# Nanobody variants against Gloeobacter Gll0240

Target, the Gll0240 protein from Gloeobacter: MSAANHRILCTALAAALSLAACGAPKYQPNNRTLPVSKAEYGERWPLAVQSGALDCPLPGAVVLKADGKTYALNGTAESTAKYQLVDGILTANPSGGKVDSQTKIALLQPLVDAGLQLCTD

Starting nanobody, numbered sequentially along the chain: DVQLVESGGGLVQPGGSLRLSCAASESIFGNYPMAWYRQGPGEQRELVAVIISPRYIYYADSVKGRFTISRDNAKNMVYLLMSNLRPEDTAVYYCNRDGWPPWGQGTQVTVSS

Predicted starting complex, target first:
Amino acid sequence: MSAANHRILCTALAAALSLAACGAPKYQPNNRTLPVSKAEYGERWPLAVQSGALDCPLPGAVVLKADGKTYALNGTAESTAKYQLVDGILTANPSGGKVDSQTKIALLQPLVDAGLQLCTD
Amino acid sequence: DVQLVESGGGLVQPGGSLRLSCAASESIFGNYPMAWYRQGPGEQRELVAVIISPRYIYYADSVKGRFTISRDNAKNMVYLLMSNLRPEDTAVYYCNRDGWPPWGQGTQVTVSS
């Protein structure tokens, strides 16, 4: 089982999908998502959903696809205004209201760090 | 705790150029994303550009072809070179790592004839 697949995909997938082989454009999405789950993360899982898929649709913007919705996990993703706010699915936020950013950073950091690997080669 | 200080703003005429600088108080990790945002009068803060590395850069549609983001990790600097400036580029410009507070004081760019 190859755990390093997302790191080497730039050369293989980008070359297969574009005219510009290894001299590819400035941004090359790897076209992969990363499955994540409560079972994998245990007590550090911060979300009410049980699983989802991480993605980096724009450089530096980390999102989670879960239950047919796409949630912004970091400020870069949130500032695009294209994604659902994560606040309503944080287990530490039973009221569903706005959660301050420092709290979201602390809760989401393990998922954001994993998702940022999808933004790089 | 990394602090980011923006500089290089000023008053310019339409079509002019400015280079903004963002100085970090500590070393910036090599592939960690760094971004410029701006907030115009009465507007929400908007994402302008993000750089992860020279090969992974994003620009908002409104600035593509006119703005260039770059970074110098050895100097703990991020830059925004702004060319062909327009009145709608008037805003306070901020750099940020996570896109969430805290925000620095920013640097004012005013494009006016």
């Amino acid at each position: 089982m190859s755990a390093a697949n997302h790191r080497i995909l730039c050369t293989a997938l980008a070359a297969a999908l574009s005219l510009a082989a290894c001299g590819a454009p400035k941004y090359q999405p790897n076209n992969r998502t990363l499955p994540v789950s409560k079972a994998e993360y245990g007590e550090r899982w911060p979300l009410a959903v049980q699983s989802g898929a991480l993605d980096c649709p724009l450089p530096g913007a980390v999102v989670l696809k879960a239950d047919g919705k796409t949630y912004a996990l970091n400020g870069t993703a949130e500032s695009t205004a294209k994604y659902q706010l994560v606040d309503g699915i944080l287990t530490a936020n039973p009221s569903g209201g706005k959660v301050d950013s420092q709290t979201k950073i602390a809760l989401l950091q393990p998922l954001v760090d994993a998702g940022l690997q999808l933004c790089t080669d | 705790d990394v602090q980011l200080v923006e500089s290089g703003g000023g008053l310019v005429q339409p079509g002019g150029s400015l280079r903004l600088s963002c100085a970090a108080s500590e070393s910036i990790f090599g592939n960690y994303p760094m971004a410029w945002y701006r907030q115009g009068p009465g507007e929400q803060r908007e994402l302008v550009a993000v750089i992860i590395s020279p090969r992974y850069i994003y620009y908002a549609d409104s600035v593509k072809g006119r703005f260039t983001i770059s970074r110098d990790n050895a100097k703990n600097m991020v830059y925004l070179l702004m060319s062909n400036l327009r009145p709608e580029d008037t805003a306070v410009y901020y750099c940020n790592r996570d896109g969430w507070p805290p925000w620095g004081q920013g640097t004012q760019v005013t494009v006016s004839s």

Every structure and every change in binding described here is a computed prediction rather than a measurement.

## M34V+Y56N

Q: Is M34V+Y56N predicted to be a help, a hindrance, or neither for binding the target?

A: A help, and both swaps are carried forward. In the binder's CDR2, Y56 lies against target T120 and D121, whereas the smaller, polar N56 hydrogen-bonds to the backbone of target C119. Binder position 34, in CDR1, makes no lasting contact as methionine or valine, and framework Y37 loses touch with target S79. The new hydrogen bond may explain the gain, but neither swap is tested alone.

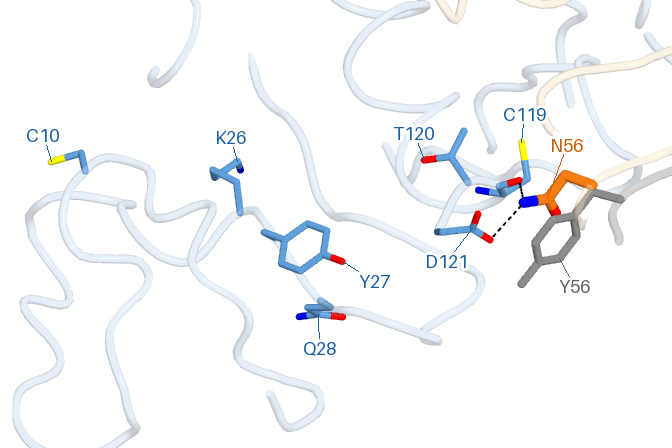
Y56N near target C119, T120 and D121, with the old side chain gray, the new one orange and target residues blue. Only one of the repeated predictions is pictured each time, with dashes for its possible hydrogen bonds; the text goes by what most predictions agree on, which may be fewer bonds.

## G99K

Q: Is G99K tolerated without loss of predicted affinity?

A: No, predicted affinity falls steeply from the best design so far. Binder G99, in CDR3, only grazes target G75 and T76, and with lysine there the binder has no reliable placement. The loop, as it sits in this design, may not easily accommodate a long, charged side chain.

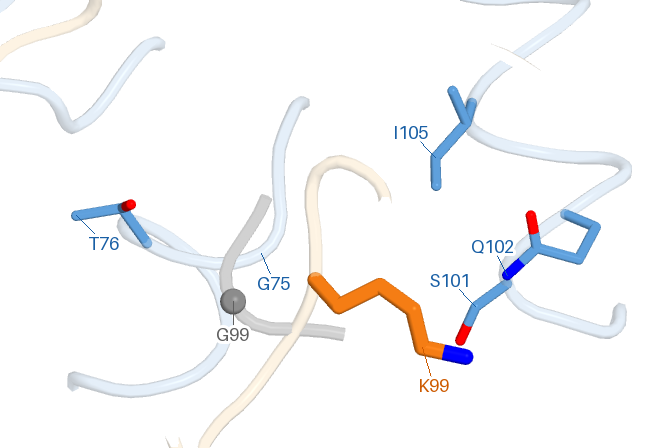
G99K beside target G75, T76, S101, Q102 and I105.

## Y32S+Y58V

Q: How does Y32S+Y58V fare in the predictions against the best design so far?

A: It fares far worse. The binder's CDR1 Y32 hydrogen-bonds to target Q109 and rests against Q109 and L116, while serine holds no contact. In CDR2, binder Y58 covers target L58 and P59, whereas valine meets P59, C119 and T120. The binder shifts, and its N56 loses the bond to target C119. Removing two aromatic rings probably changes how it seats, though their effects cannot be separated.

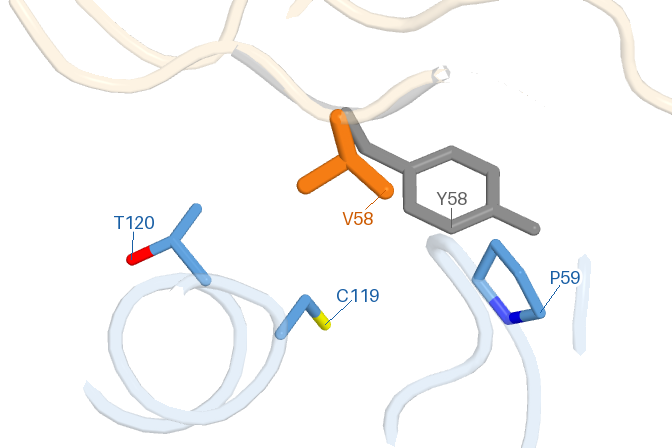
Y58V near target P59, C119 and T120, with the old binder laid onto the new pose.

## Y32G+I52R

Q: Any predicted binding penalty from Y32G+I52R?

A: Yes, a large one. Glycine at binder position 32 gives up target Q109 and L116. In CDR2, I52 sits against target P59 and C119, but arginine instead forms a salt bridge with target D113. The binder moves, breaking hydrogen bonds from its N56 to target C119 and its W100 to target E78. The new charge pair apparently does not repay what is lost.

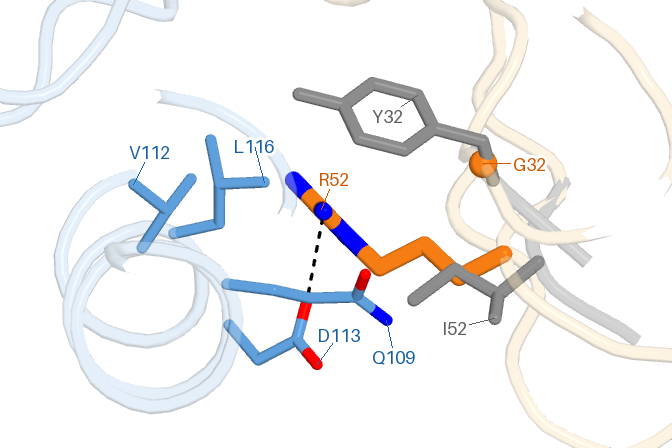
Y32G+I52R near target Q109, D113 and L116, with the old binder laid onto the new pose.

## Y32T+D98L

Q: What is the predicted verdict on Y32T+D98L: a help, a hindrance, or neither?

A: A major hindrance. Beforehand, binder Y32 engages target Q109 and L116, while D98 in CDR3 touches target I105 and makes backbone-to-backbone hydrogen bonds with G75 and T76. The variant has no dependable docking position. Leucine has the same backbone groups but may disturb the loop shape that presents them, and the swap at 32 could also contribute.

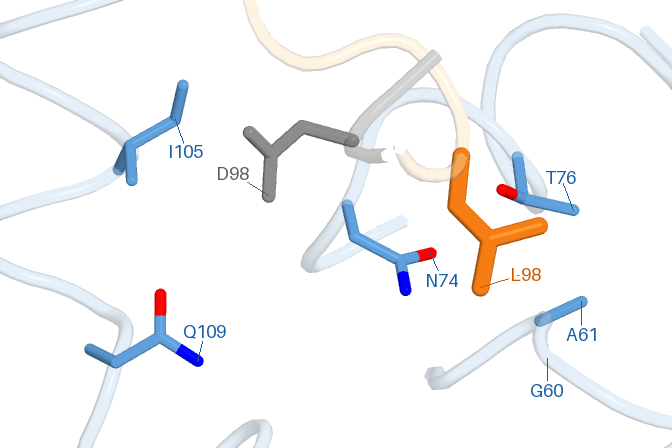
D98L near target N74, T76, I105 and Q109, with the variant laid onto the earlier pose.

## V50I

Q: Does predicted affinity hold up under V50I?

A: No, much of it is lost. Binder V50, in CDR2, only brushes target P59, G60 and T76. With isoleucine the binder repositions, and this side chain meets target L116 instead. Binder D98 gains a hydrogen bond to target N74, but P33 leaves target G60, I52 leaves target P59, and N56 loses its bond to target C119. With these neighbors, one extra methyl group seems enough to upset the fit.

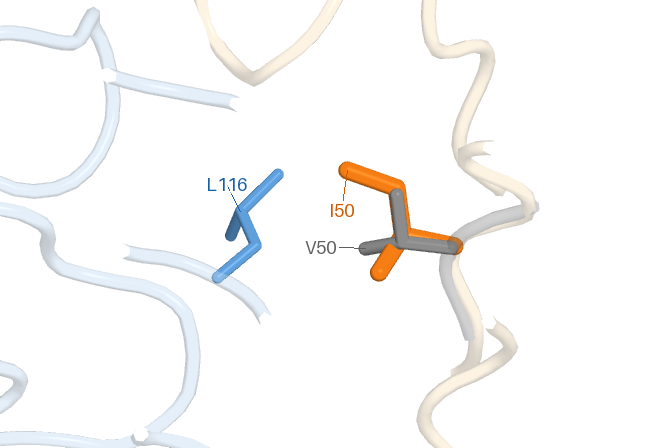
V50I beside target L116, with the old binder laid onto the new pose.

## S53I

Q: How is S53I expected to compare with the best design so far?

A: It fares worse. Binder S53, in CDR2, hydrogen-bonds to target D121. Isoleucine has no hydroxyl to offer that acidic residue and finds no replacement contact. Binder Y37 returns to target S79, but the missing polar bond probably matters more.

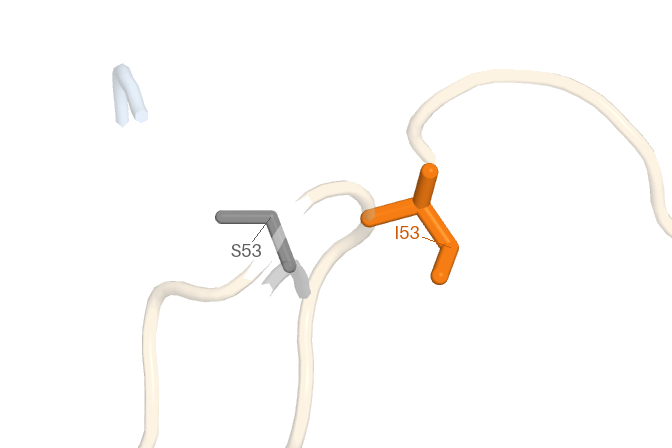
S53I, with the old binder laid onto the new pose and no target residue close enough to draw.

## Y32R+G99L

Q: Does Y32R+G99L carry a binding penalty in the model?

A: Yes, a heavy one. The swaps replace binder Y32, which contacts target Q109 and L116, and put bulk at G99, which skims target G75 and T76. No convincing complex emerges, so there are no new contacts to show which swap is responsible.

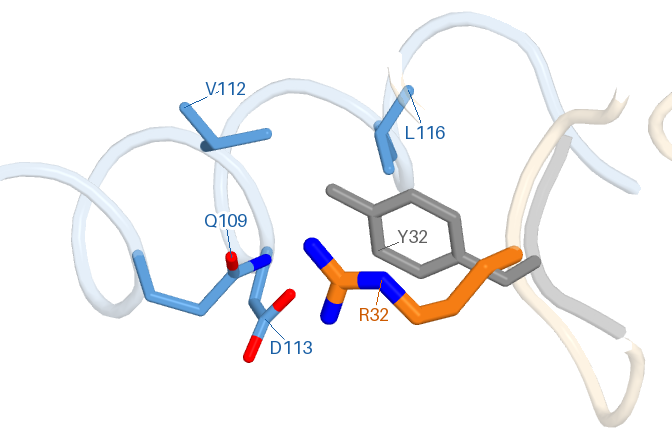
Y32R near target Q109, V112, D113 and L116, with the variant laid onto the earlier pose.

## P101L

Q: Is P101L expected to help binding, hinder it, or do neither?

A: It helps, and it joins the best design so far. Binder P101, in CDR3, makes backbone hydrogen bonds with target S101 and Q102. Leucine instead lies against target I105, a natural hydrophobic pairing. Binder D98 trades its backbone-to-backbone bonds for a different hydrogen bond to the target G75 backbone and contact with N74, and binder Y37 regains target S79. The gain may reflect both the new packing and a loop freed from proline's constraint.

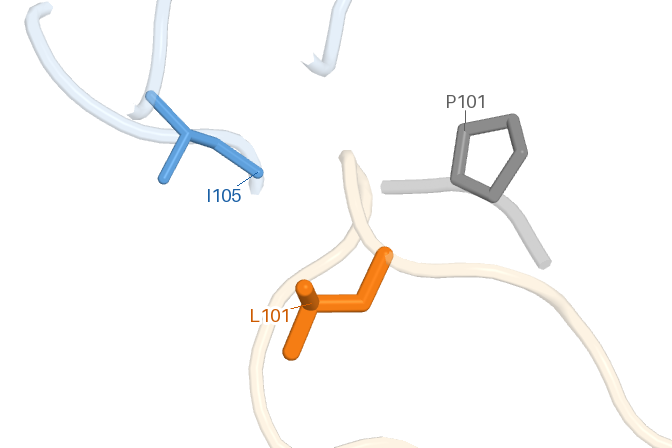
P101L beside target I105, with the old binder laid onto the new pose.

## D98E

Q: Is D98E tolerated with no drop in computed affinity?

A: No, the computed drop is large. Binder D98 nestles against target N74 and G75 and hydrogen-bonds to the backbone of G75 and T76. Glutamate keeps the charge but is one carbon longer, and the variant finds no trustworthy pose. This spot probably calls for aspartate's short reach as well as its polarity.

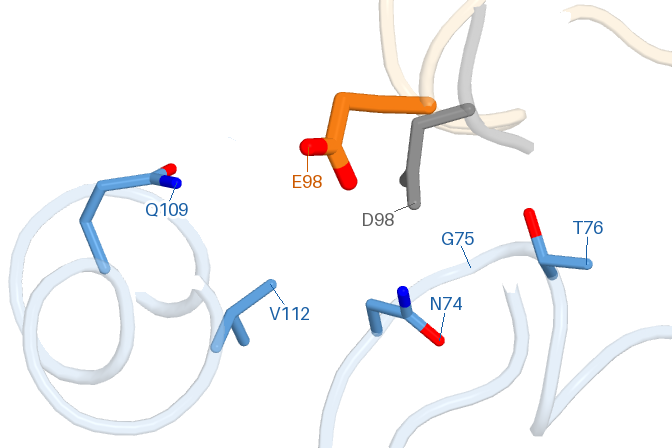
D98E near target N74, G75 and T76, with the variant laid onto the earlier pose.

## I52Y+Y58V

Q: How does I52Y+Y58V do against the best design so far, as modelled?

A: Far worse. Binder I52 and Y58 share target P59, with I52 also reaching target C119 and Y58 reaching target L58. After the swaps, the binder's placement is uncertain. Enlarging one side chain while shrinking the other may spoil the fit around that proline, but neither can be blamed alone.

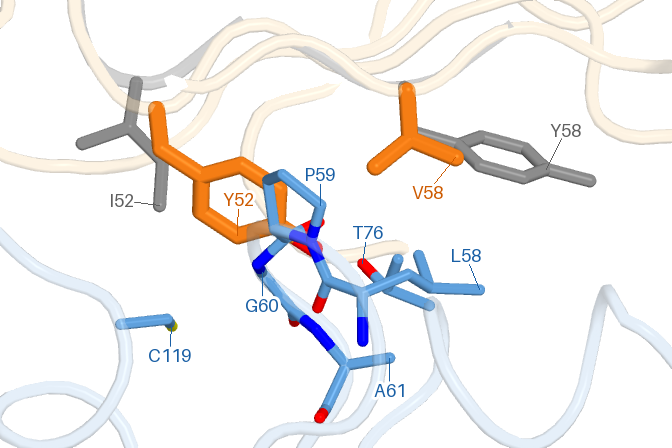
I52Y+Y58V near target L58, P59 and C119, with the variant laid onto the earlier pose.

## Y58F

Q: Any expected cost to binding from Y58F?

A: Yes, a severe one. Phenylalanine at binder position 58 touches target L58 and P59 just as tyrosine does, although binder L101 loses target I105. Only a hydroxyl is removed, and the contacts do not explain so large an effect.

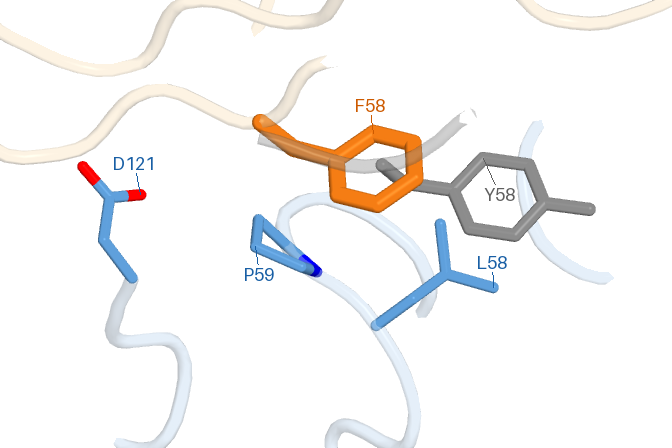
Y58F beside target L58, P59 and D121.

## Y58A+W100N

Q: Do the predictions make Y58A+W100N a help, a hindrance, or neither?

A: A serious hindrance. Binder W100, in CDR3, fits among target L73, N74, G75, E78, S101, K104, I105 and L108, and hydrogen-bonds to E78. Binder Y58 covers target L58 and P59. With both rings gone, no credible pose remains. Asparagine and alanine are presumably too small for these surfaces, though each swap's share is unknown.

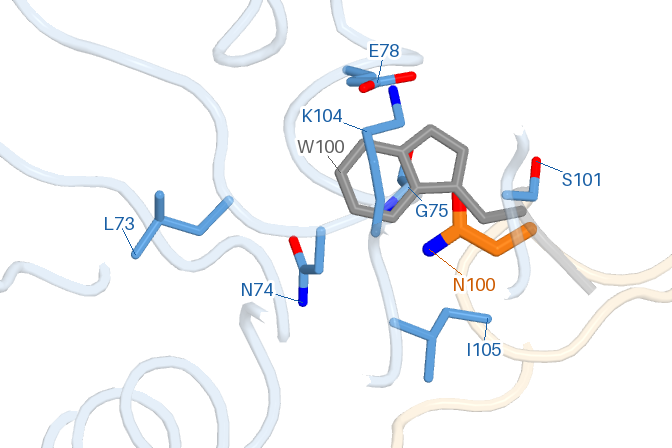
W100N among target L73, N74, G75, E78, S101, K104 and I105.

## Y32I+G99K

Q: Is Y32I+G99K tolerated without loss of modelled affinity?

A: Yes, modelled affinity even improves, and both swaps are kept. Binder Y32 touches target L116 and I32 has no stable contact, so that tyrosine is dispensable here. Where binder G99 only skims the target, K99 lies along target G75 and S79 and forms a salt bridge with E78.

That charge pair is a plausible source of the gain, yet G99K alone was strongly disfavored earlier. The binder now also carries L101 and I32, and either might let the lysine settle.

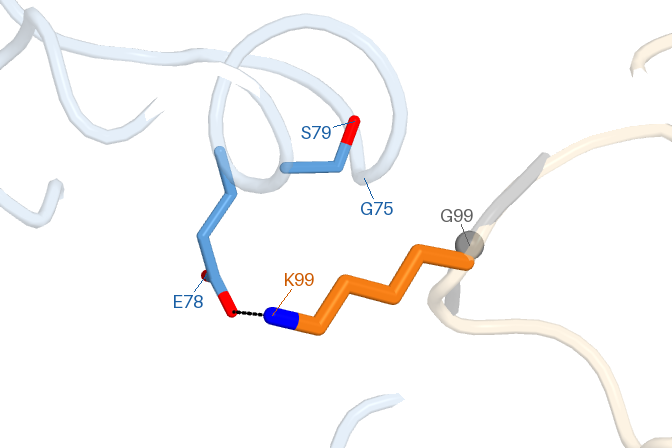
G99K beside target G75, E78 and S79.

## V50I+I52L

Q: How is V50I+I52L predicted to fare beside the best design so far?

A: It fares better, and both swaps are carried forward. Binder I50 presses on target P59 and T76, which valine only brushes. Binder L52 keeps isoleucine's contact with target P59 and adds C119. Framework L47 gains target S79 and T80, and binder Y58 gains target K82, while D98 loses its packing with target N74 and L101 leaves target I105.

V50I was costly on its own earlier. The differently branched leucine may make room for it, though the intervening swaps could also be responsible.

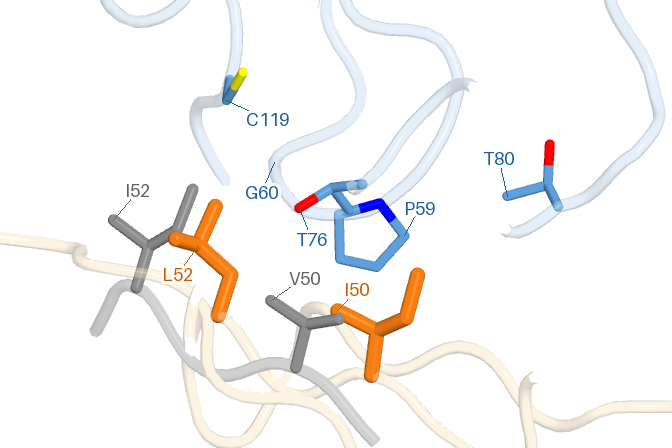
V50I+I52L near target P59, G60, T76, T80 and C119.

## N56Y

Q: Any binding penalty predicted for N56Y?

A: None to speak of, and no bonus either, so N56 stays. Binder N56 now rests on target P59. Restoring tyrosine adds packing with target L58 and C119 and a hydrogen bond to the target C56 backbone, while binder D98 regains target N74. The contacts do not explain why these additions bring no gain.

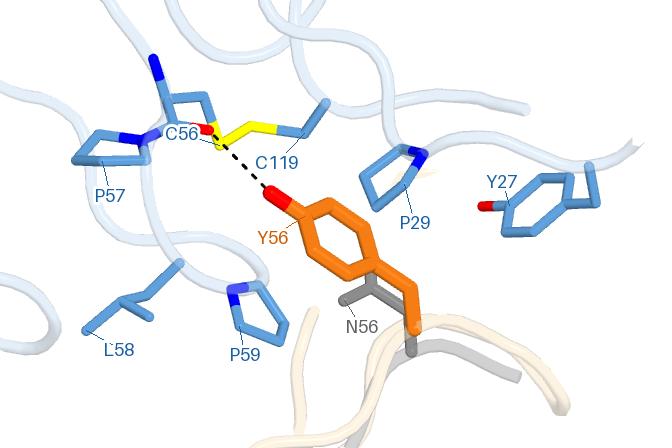
N56Y near target C56, L58, P59 and C119.

## The resulting design

The best design overall carries Y32I+M34V+V50I+I52L+Y56N+G99K+P101L. It has a confidently modelled interface and is predicted to bind far better than the starting nanobody.

Final sequence: DVQLVESGGGLVQPGGSLRLSCAASESIFGNIPVAWYRQGPGEQRELVAIILSPRNIYYADSVKGRFTISRDNAKNMVYLLMSNLRPEDTAVYYCNRDKWLPWGQGTQVTVSS

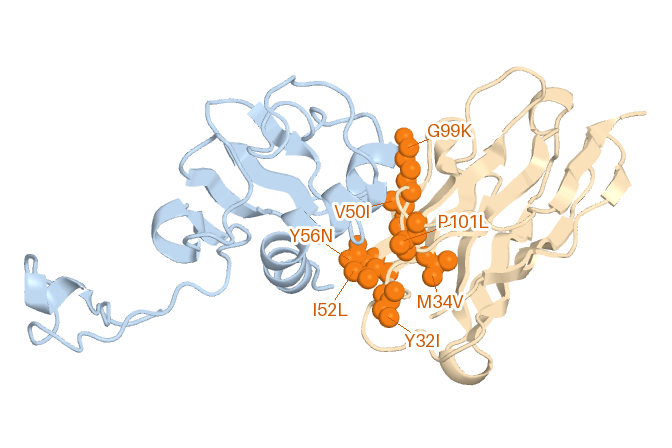
The final complex, with the target pale blue, the binder pale orange and side chains that differ from the start as orange spheres.

## What this target wants from a binder

The predictions favor a CDR3 fitted to the target's helical surface around G75 to S79. This means a short aspartate at binder position 98 for the target G75 and T76 backbone, a lysine at 99 for target E78, and a large tryptophan at 100 reaching from target L73 to I105 and L108. Leucine is favored over proline at binder position 101, although its contact with target I105 does not persist.

Around the target's P59 loop, the predictions favor aliphatic side chains at binder positions 50 and 52, tyrosine at 58, and a serine at 53 to hydrogen-bond with target D121. Binder position 56 accepts asparagine or tyrosine, and framework Y37 and L47 add packing on target S79.

The predictions argue against lengthening binder D98, making S53 hydrophobic, or removing even the hydroxyl of Y58. Arginine or tyrosine at 52 and asparagine at 100 also look risky, though each is tested only in a pair. Finally, K99 and I50 are favored only in combination with other swaps, as each is strongly disfavored when added alone to an earlier design.